# Editing a nanobody against the rhodanese domain of a fission yeast phosphatase

Target, the rhodanese domain of Schizosaccharomyces pombe tyrosine-protein phosphatase 2: TESVSWIIDLRLHSKYAVSHIKNAINVSLPTALLRRPSFDIGKVFACIKCNVKVSLDEINAIFLYDSSMAGMNRIYDLVQKFRRGGYSKKIYLLSNGFEAFASSHPDAIV

Starting nanobody: DVQLVESGGGLVQPGGSLRLSCAASESNFRLYYWAWYRQGPGEQRELVAVILPGGVTDYADSVKGRFTISRDNAKNMVYLLMSNLRPEDTAVYYCNRESTDPWGQGTQVTVSS

Computed backbone of the complex, before any changes:
């Protein structure tokens, strides 16, 4: 495939299954794993079938979100994993979380 | 809606082995991460091992090299193989889906000579 953007939903799978941002990939992880430096970005993506045969170099932008601002530490931990994994392009954060975004952009939700 | 039944606990001597099992009534079992926790007397529940969708695992430092978590997506089962058990592993062990309600009754593991 051509260059792509990824949207990553860090919420529990039970929340993702109810509704999520269109095309978002669910990555539900314990906070303890996100904080662990040895649990690198390769391990994060090995468990999900986002799978595509796409290297990080081919991803134009990454968008991250959790349920609310309370999840920002988790988002920052994942950003760090991307940077340590060599991803140097833009990472966009949905700092106010899923519910605020869904209220403002209902057409983008499924 | 999920029901969890832990089993396989018991009394074992130091150095021994046990295999814990967790049966989950969950239609989308394969899409969740599953974990084992333990709680000793007077202690808080601590994460012991986790297995993610697709099979990636991680462990608490205190059990690395001795415990192995696994899952069987066809049978909706999570397992914890515990080897080289020590007295400090004595606890009630719980399996759980994504650290959320509900929790099962747990299974007691006692390591004593």

On the target, the site comprises helical residues His13, Ser14, Ala17, Leu33, Lys43, Ala46 and Cys47, and loop residues Leu12, Ser28, Leu29, Pro30, Arg36, Phe39 and Lys49. Numbering runs sequentially along each chain, without an antibody scheme.

All structures and outcomes here are a model's predictions, not measurements. Each candidate edits the nanobody and is compared with the incumbent, the best design so far.

## Candidate 1: Ile31, Ile50, Phe59

Isoleucine goes in place of both Leu31 and Val50, and phenylalanine in place of Tyr59. Leu31 lies against target His13, Val50 meets target Leu33, and the Tyr59 backbone hydrogen-bonds to target Arg36.

By the model, this candidate is less likely to bind. Its pose is uncertain, leaving it unclear why such conservative edits cost anything.

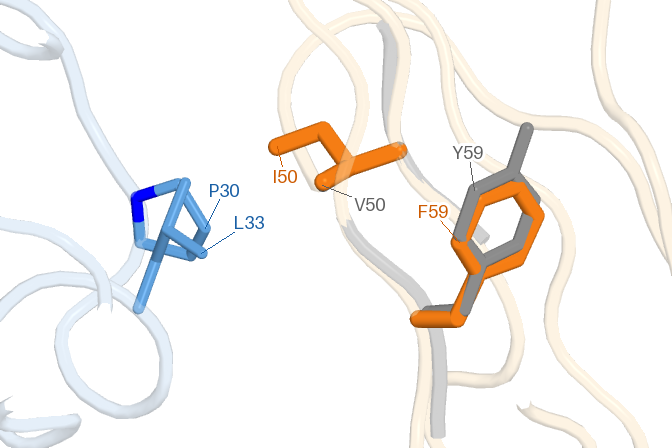
Isoleucine in place of Val50 and phenylalanine in place of Tyr59, with target Pro30 and Leu33 (old side chains gray, new orange, target blue). Here and below, any dashes link polar atoms that lie close in one sampled model; only those that persist from model to model count as bonds in the text.

## Candidate 2: Trp53, Asp56

CDR2 takes tryptophan in place of Pro53, which grazes target Cys47, and aspartate in place of Val56, which rests on target Ala46.

The model finds binding far less likely and settles on no pose. Tryptophan may be too bulky, or aspartate's charge may suit the nonpolar alanine poorly.

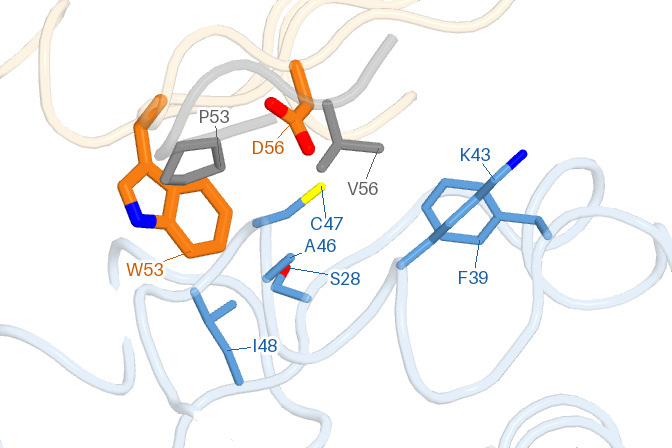
Tryptophan in place of Pro53 and aspartate in place of Val56, with target residues including Phe39, Ala46 and Cys47.

## Candidate 3: Asn32, Ile54

The edits are asparagine in place of Tyr32, which covers target His13 and Ser14, and isoleucine in place of Gly54, which has no consistent partner.

Predicted binding becomes much less likely, with no reliable pose. Losing the ring could remove useful contact, while losing glycine could strain the CDR2 turn.

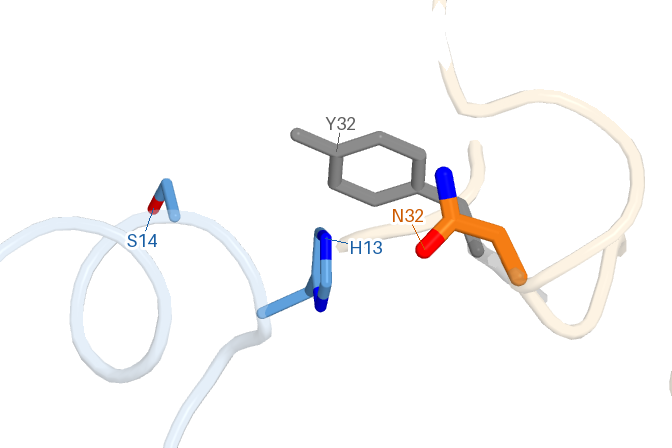
Asparagine in place of Tyr32, with target His13 and Ser14.

## Candidate 4: Met56, Trp59, Tyr98

This candidate has methionine in place of Val56, tryptophan in place of Tyr59 and tyrosine in place of Glu98. Val56 touches target Ala46, and the Tyr59 backbone meets target Arg36. In CDR3, Glu98 contacts target Leu12 and His13, hydrogen-bonding to the His13 backbone and Ser28.

It is far less likely to bind, by the model, and cannot be placed confidently. Tyrosine probably cannot reproduce the carboxylate's hydrogen bonds, though the other edits may contribute.

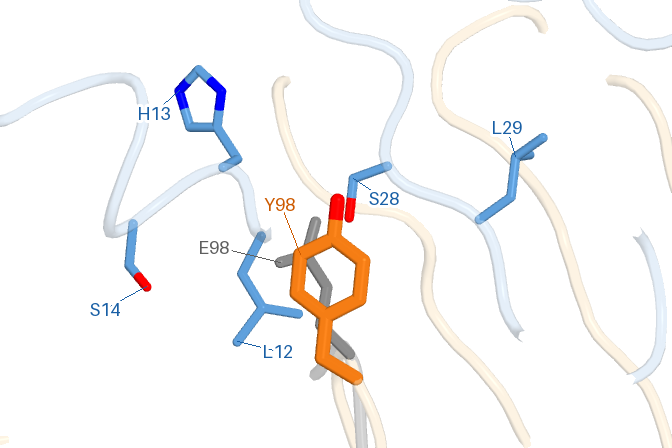
Tyrosine in place of Glu98, laid onto the incumbent's pose, with target residues including Leu12, His13 and Ser28.

## Candidate 5: Tyr31, Val33, Arg98

Here tyrosine stands in place of Leu31, valine in place of Tyr33 and arginine in place of Glu98. Leu31 meets target His13, Tyr33 spans target Ser28, Leu29 and Pro30, and Glu98 hydrogen-bonds to target His13 and Ser28.

The modelled likelihood of binding drops sharply, and no trustworthy pose emerges. Arginine offers hydrogen-bond donors where glutamate offers acceptors, and valine covers less surface than tyrosine; either could matter.

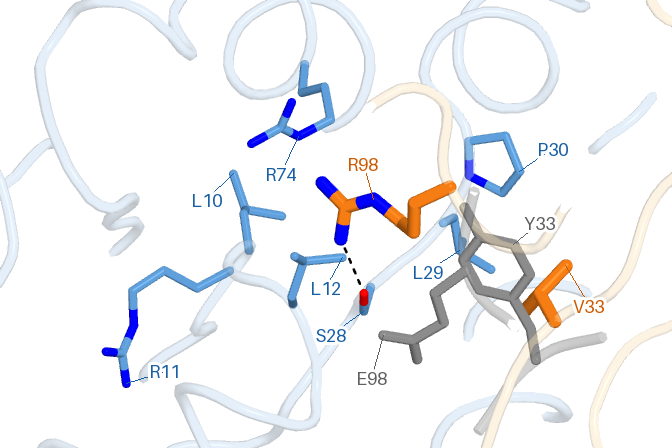
Arginine in place of Glu98 and valine in place of Tyr33, with target residues including Leu12, Ser28 and Pro30.

## Candidate 6: Val53

The sole edit is valine in place of Pro53, at the fringe of target Cys47.

The model rates this candidate more likely to bind, and it becomes the incumbent. Val53 reaches target Lys49, although binder Thr100 loses its packing with target Leu12. The gain may come from added nonpolar contact or from releasing proline's backbone constraint.

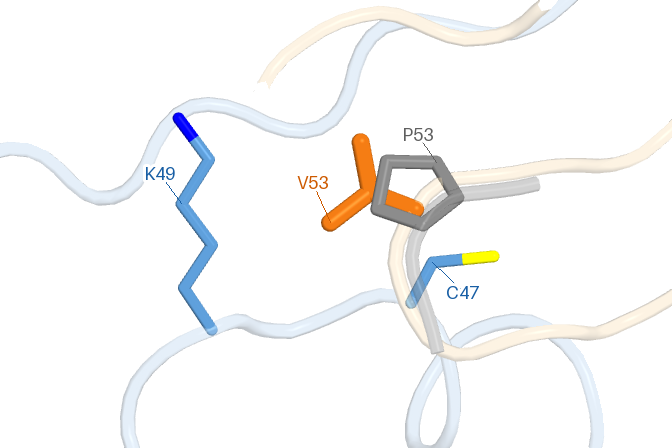
Valine in place of Pro53, with target Cys47 and Lys49.

## Candidate 7: His32, Tyr52

Histidine goes in place of Tyr32, beside target His13 and Ser14, and tyrosine in place of Leu52, which nestles among target Leu29, Leu33, Phe39 and Cys47.

Binding is far less likely in the model, which yields no dependable pose. Tyrosine may overfill the hydrophobic patch, or histidine may supply too little surface.

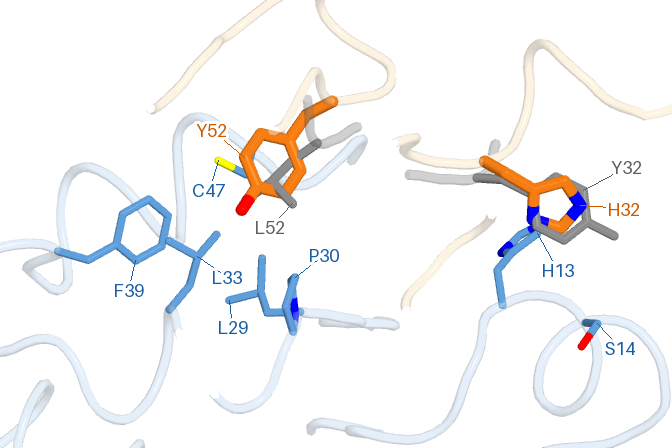
Tyrosine in place of Leu52 and histidine in place of Tyr32, with target residues including His13, Leu33 and Phe39.

## Candidate 8: Gly31

CDR1 takes glycine in place of Leu31, which now touches target His13 and Lys49.

By the model, binding is about as likely as before, so the incumbent stays. The Gly31 backbone and binder Asn28 both hydrogen-bond to target His13, and binder Thr100 regains target Leu12. These contacts may offset the missing side chain.

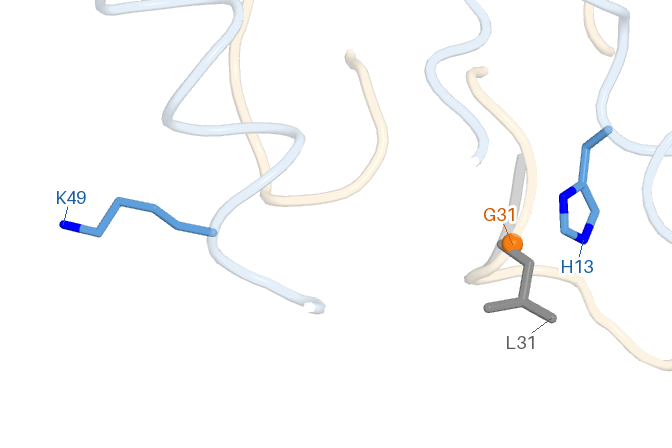
Glycine in place of Leu31, with target His13 and Lys49.

## Candidate 9: Phe33, Arg52, Asn58

The edits are phenylalanine in place of Tyr33, arginine in place of Leu52 and asparagine in place of Asp58. Tyr33 covers target Ser28 to Pro30, Leu52 occupies the hydrophobic patch, and Asp58 touches target Leu33 and forms a salt bridge with target Arg36.

This combination is much less likely to bind, by the model, and its pose is unresolved. A charge in the nonpolar patch and the loss of the salt bridge are both plausible causes.

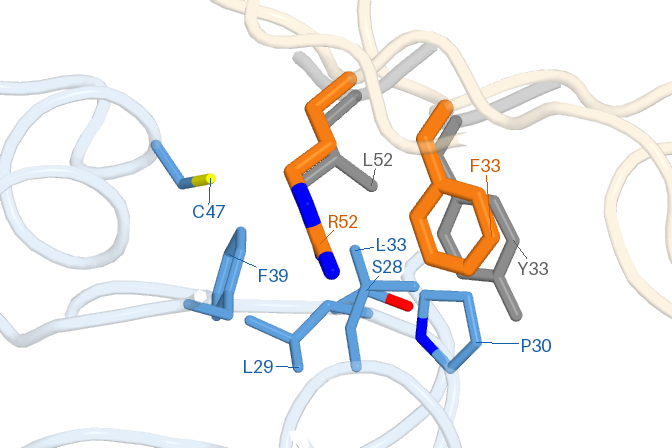
Arginine in place of Leu52 and phenylalanine in place of Tyr33, laid onto the incumbent's pose, with target residues including Pro30, Leu33 and Phe39.

## Candidate 10: Asn31, Tyr50

Asparagine goes in place of Leu31, next to target His13 and Lys49, and tyrosine in place of Val50, which now touches target Pro30 and Leu33.

Binding is predicted to be more likely, and both edits carry forward. Asn31 keeps the His13 contact, while Tyr50 keeps both of valine's partners. Binder Asn28 gains a hydrogen bond to target His13, binder Leu52 trades target Leu29 for Pro30, and binder Asp58 stops packing against target Arg36. The ring may cover proline and leucine more fully, but neither edit is tested alone.

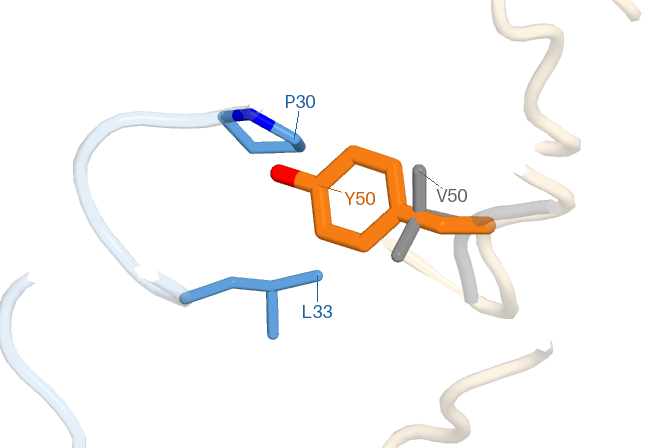
Tyrosine in place of Val50, with target Pro30 and Leu33.

## Candidate 11: Gly30, Asp55, Glu100

This candidate has glycine in place of Arg30, aspartate in place of Gly55 and glutamate in place of Thr100. Only Thr100 shows a regular contact, brushing target Leu12.

It is more likely to bind, by the model, and takes over as incumbent with all three edits. Glu100 lies against target Leu12 and hydrogen-bonds to target Ser14, while Gly30 and Asp55 have no lasting partners. Glutamate's reach may explain the gain, as may a more negative binder facing target Arg36 and Lys49.

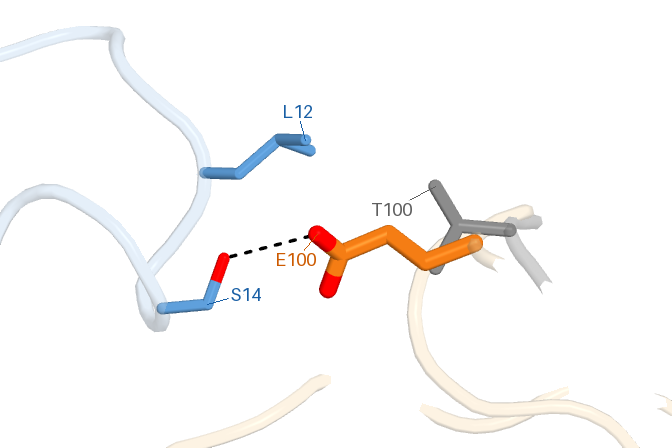
Glutamate in place of Thr100, with target Leu12 and Ser14.

## Candidate 12: Phe31, Ile53, Ser100

The edits are phenylalanine in place of Asn31, isoleucine in place of Val53 and serine in place of Glu100. In the incumbent, Asn31 touches target His13 and hydrogen-bonds to target Lys49, Val53 meets target Cys47, and Glu100 engages target Leu12 and Ser14.

The model judges binding far less likely. Phe31 contacts target His13 and Lys49, Ile53 contacts target Cys47 and Lys49, and Ser100 only skims target Leu12. The extra packing apparently fails to repay the lost hydrogen bonds.

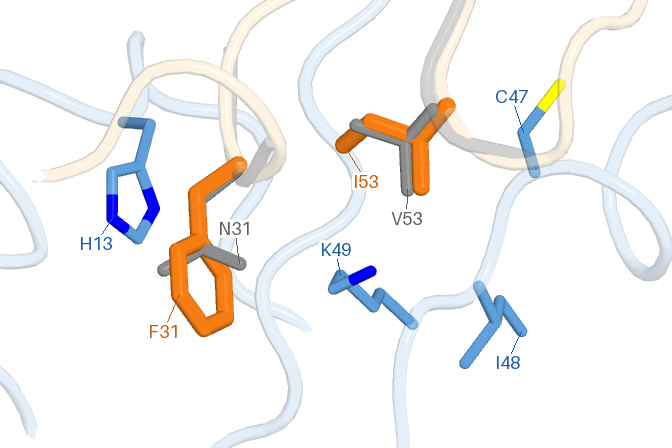
Isoleucine in place of Val53 and phenylalanine in place of Asn31, with target residues including His13, Cys47 and Lys49.

## Candidate 13: Arg30, Val50, Pro53

Starting residues return: arginine in place of Gly30, valine in place of Tyr50 and proline in place of Val53. Gly30 has no regular partner, Tyr50 covers target Pro30 and Leu33, and Val53 meets target Cys47.

The result is less likely to bind, by the model. Val50 keeps the same partners, but Pro53 scarcely reaches Cys47. Binder Leu52 exchanges target Pro30 and Leu33 for Leu29, and the binder's Tyr59 backbone regains target Arg36. CDR2 may be seated less snugly.

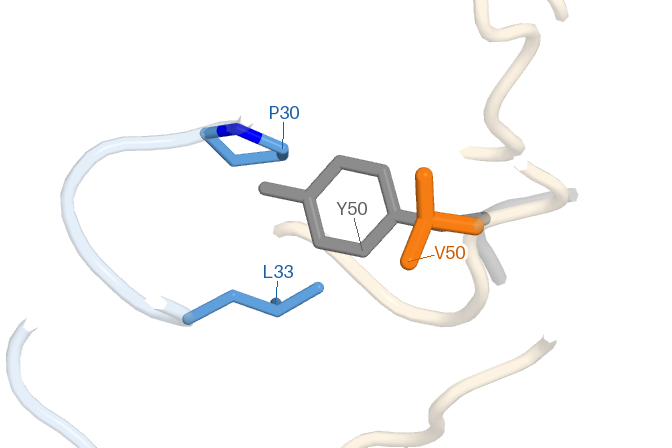
Valine in place of Tyr50, with target Pro30 and Leu33.

## Candidate 14: Ile33, Lys100

Isoleucine goes in place of Tyr33, over target Ser28 to Pro30, and lysine in place of Glu100, which engages target Leu12 and Ser14.

Modelled binding is much less likely, with no convincing pose. Losing the flat ring, reversing the charge at binder position 100, or both could be responsible.

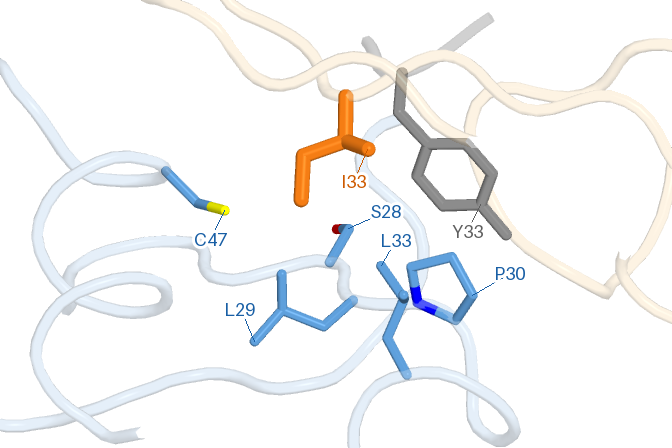
Isoleucine in place of Tyr33, with target residues including Ser28, Leu29 and Pro30.

## Candidate 15: Tyr97

CDR3 takes tyrosine in place of Arg97, which only brushes target Ser14.

By the model, the candidate is far less likely to bind. Tyr97 finds no stable partner, and binder Glu100 loses its hydrogen bond to target Ser14. Arg97 may therefore help hold CDR3 in shape.

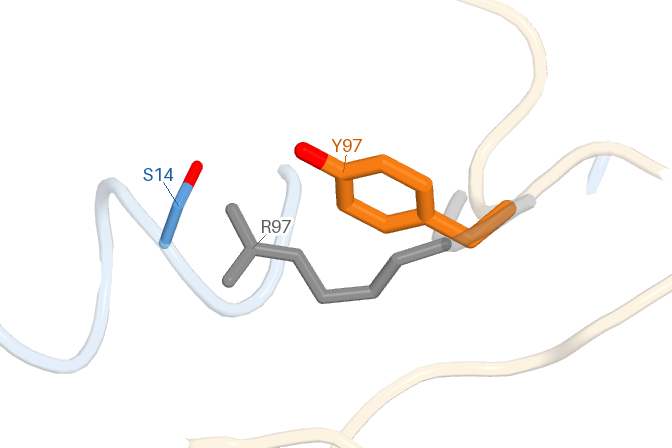
Tyrosine in place of Arg97, with target Ser14.

## Candidate 16: Ala52

The edit is alanine in place of Leu52, which sits among target Pro30, Leu33, Phe39 and Cys47.

The predicted likelihood of binding falls steeply. Ala52 retains only a glancing contact with Cys47, probably leaving the patch unfilled. Together with the tyrosine and arginine variants, this suggests a need for a medium-sized nonpolar side chain.

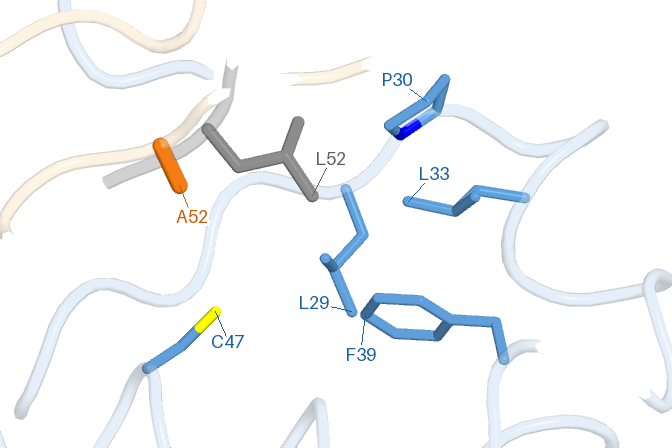
Alanine in place of Leu52, with target residues including Pro30, Leu33, Phe39 and Cys47.

## The best design

Candidate 11 is the best overall, carrying Gly30, Asn31, Tyr50, Val53, Asp55 and Glu100. By the model, it is far more likely to bind than the starting nanobody, and its interface is predicted with confidence.

Final sequence: DVQLVESGGGLVQPGGSLRLSCAASESNFGNYYWAWYRQGPGEQRELVAYILVGDVTDYADSVKGRFTISRDNAKNMVYLLMSNLRPEDTAVYYCNRESEDPWGQGTQVTVSS

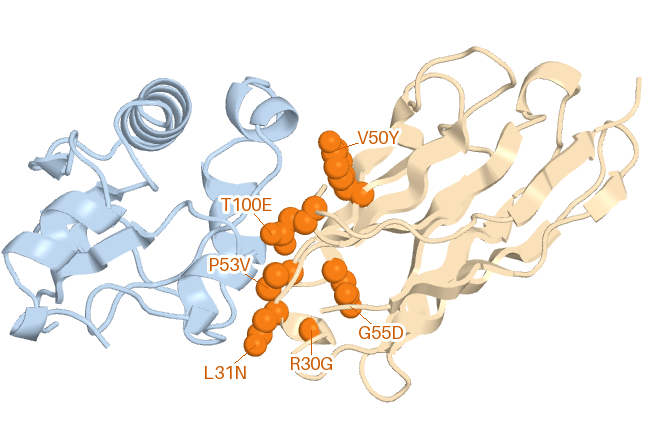
The final complex, with the target pale blue, the binder pale orange and side chains that differ from the start as orange spheres.

## What this target wants

The predictions favor a nonpolar centre with polar contacts around it. Binder Leu52 fills the patch at target Pro30, Leu33, Phe39 and Cys47, and binder Val53 and Val56 cover its edge at target Cys47 and Ala46. Binder tyrosines at 32, 33 and 50 lie over target His13, Ser28 to Pro30, and Leu33.

Around these, the favored design uses binder carboxylates: Asp58 for target Arg36, Glu98 for the target's His13 backbone and Ser28, and Glu100 for target Ser14. Binder Asn31 reaches target Lys49, though glycine is also tolerated at that position.

The clearest evidence, from single edits, favors valine over proline at binder position 53 and argues against shrinking Leu52 or putting tyrosine in place of Arg97. More tentatively, because these edits come in groups, the predictions disfavor bulk or charge at binder position 52, removing the rings at 32 and 33, and giving up the acids at 58, 98 and 100.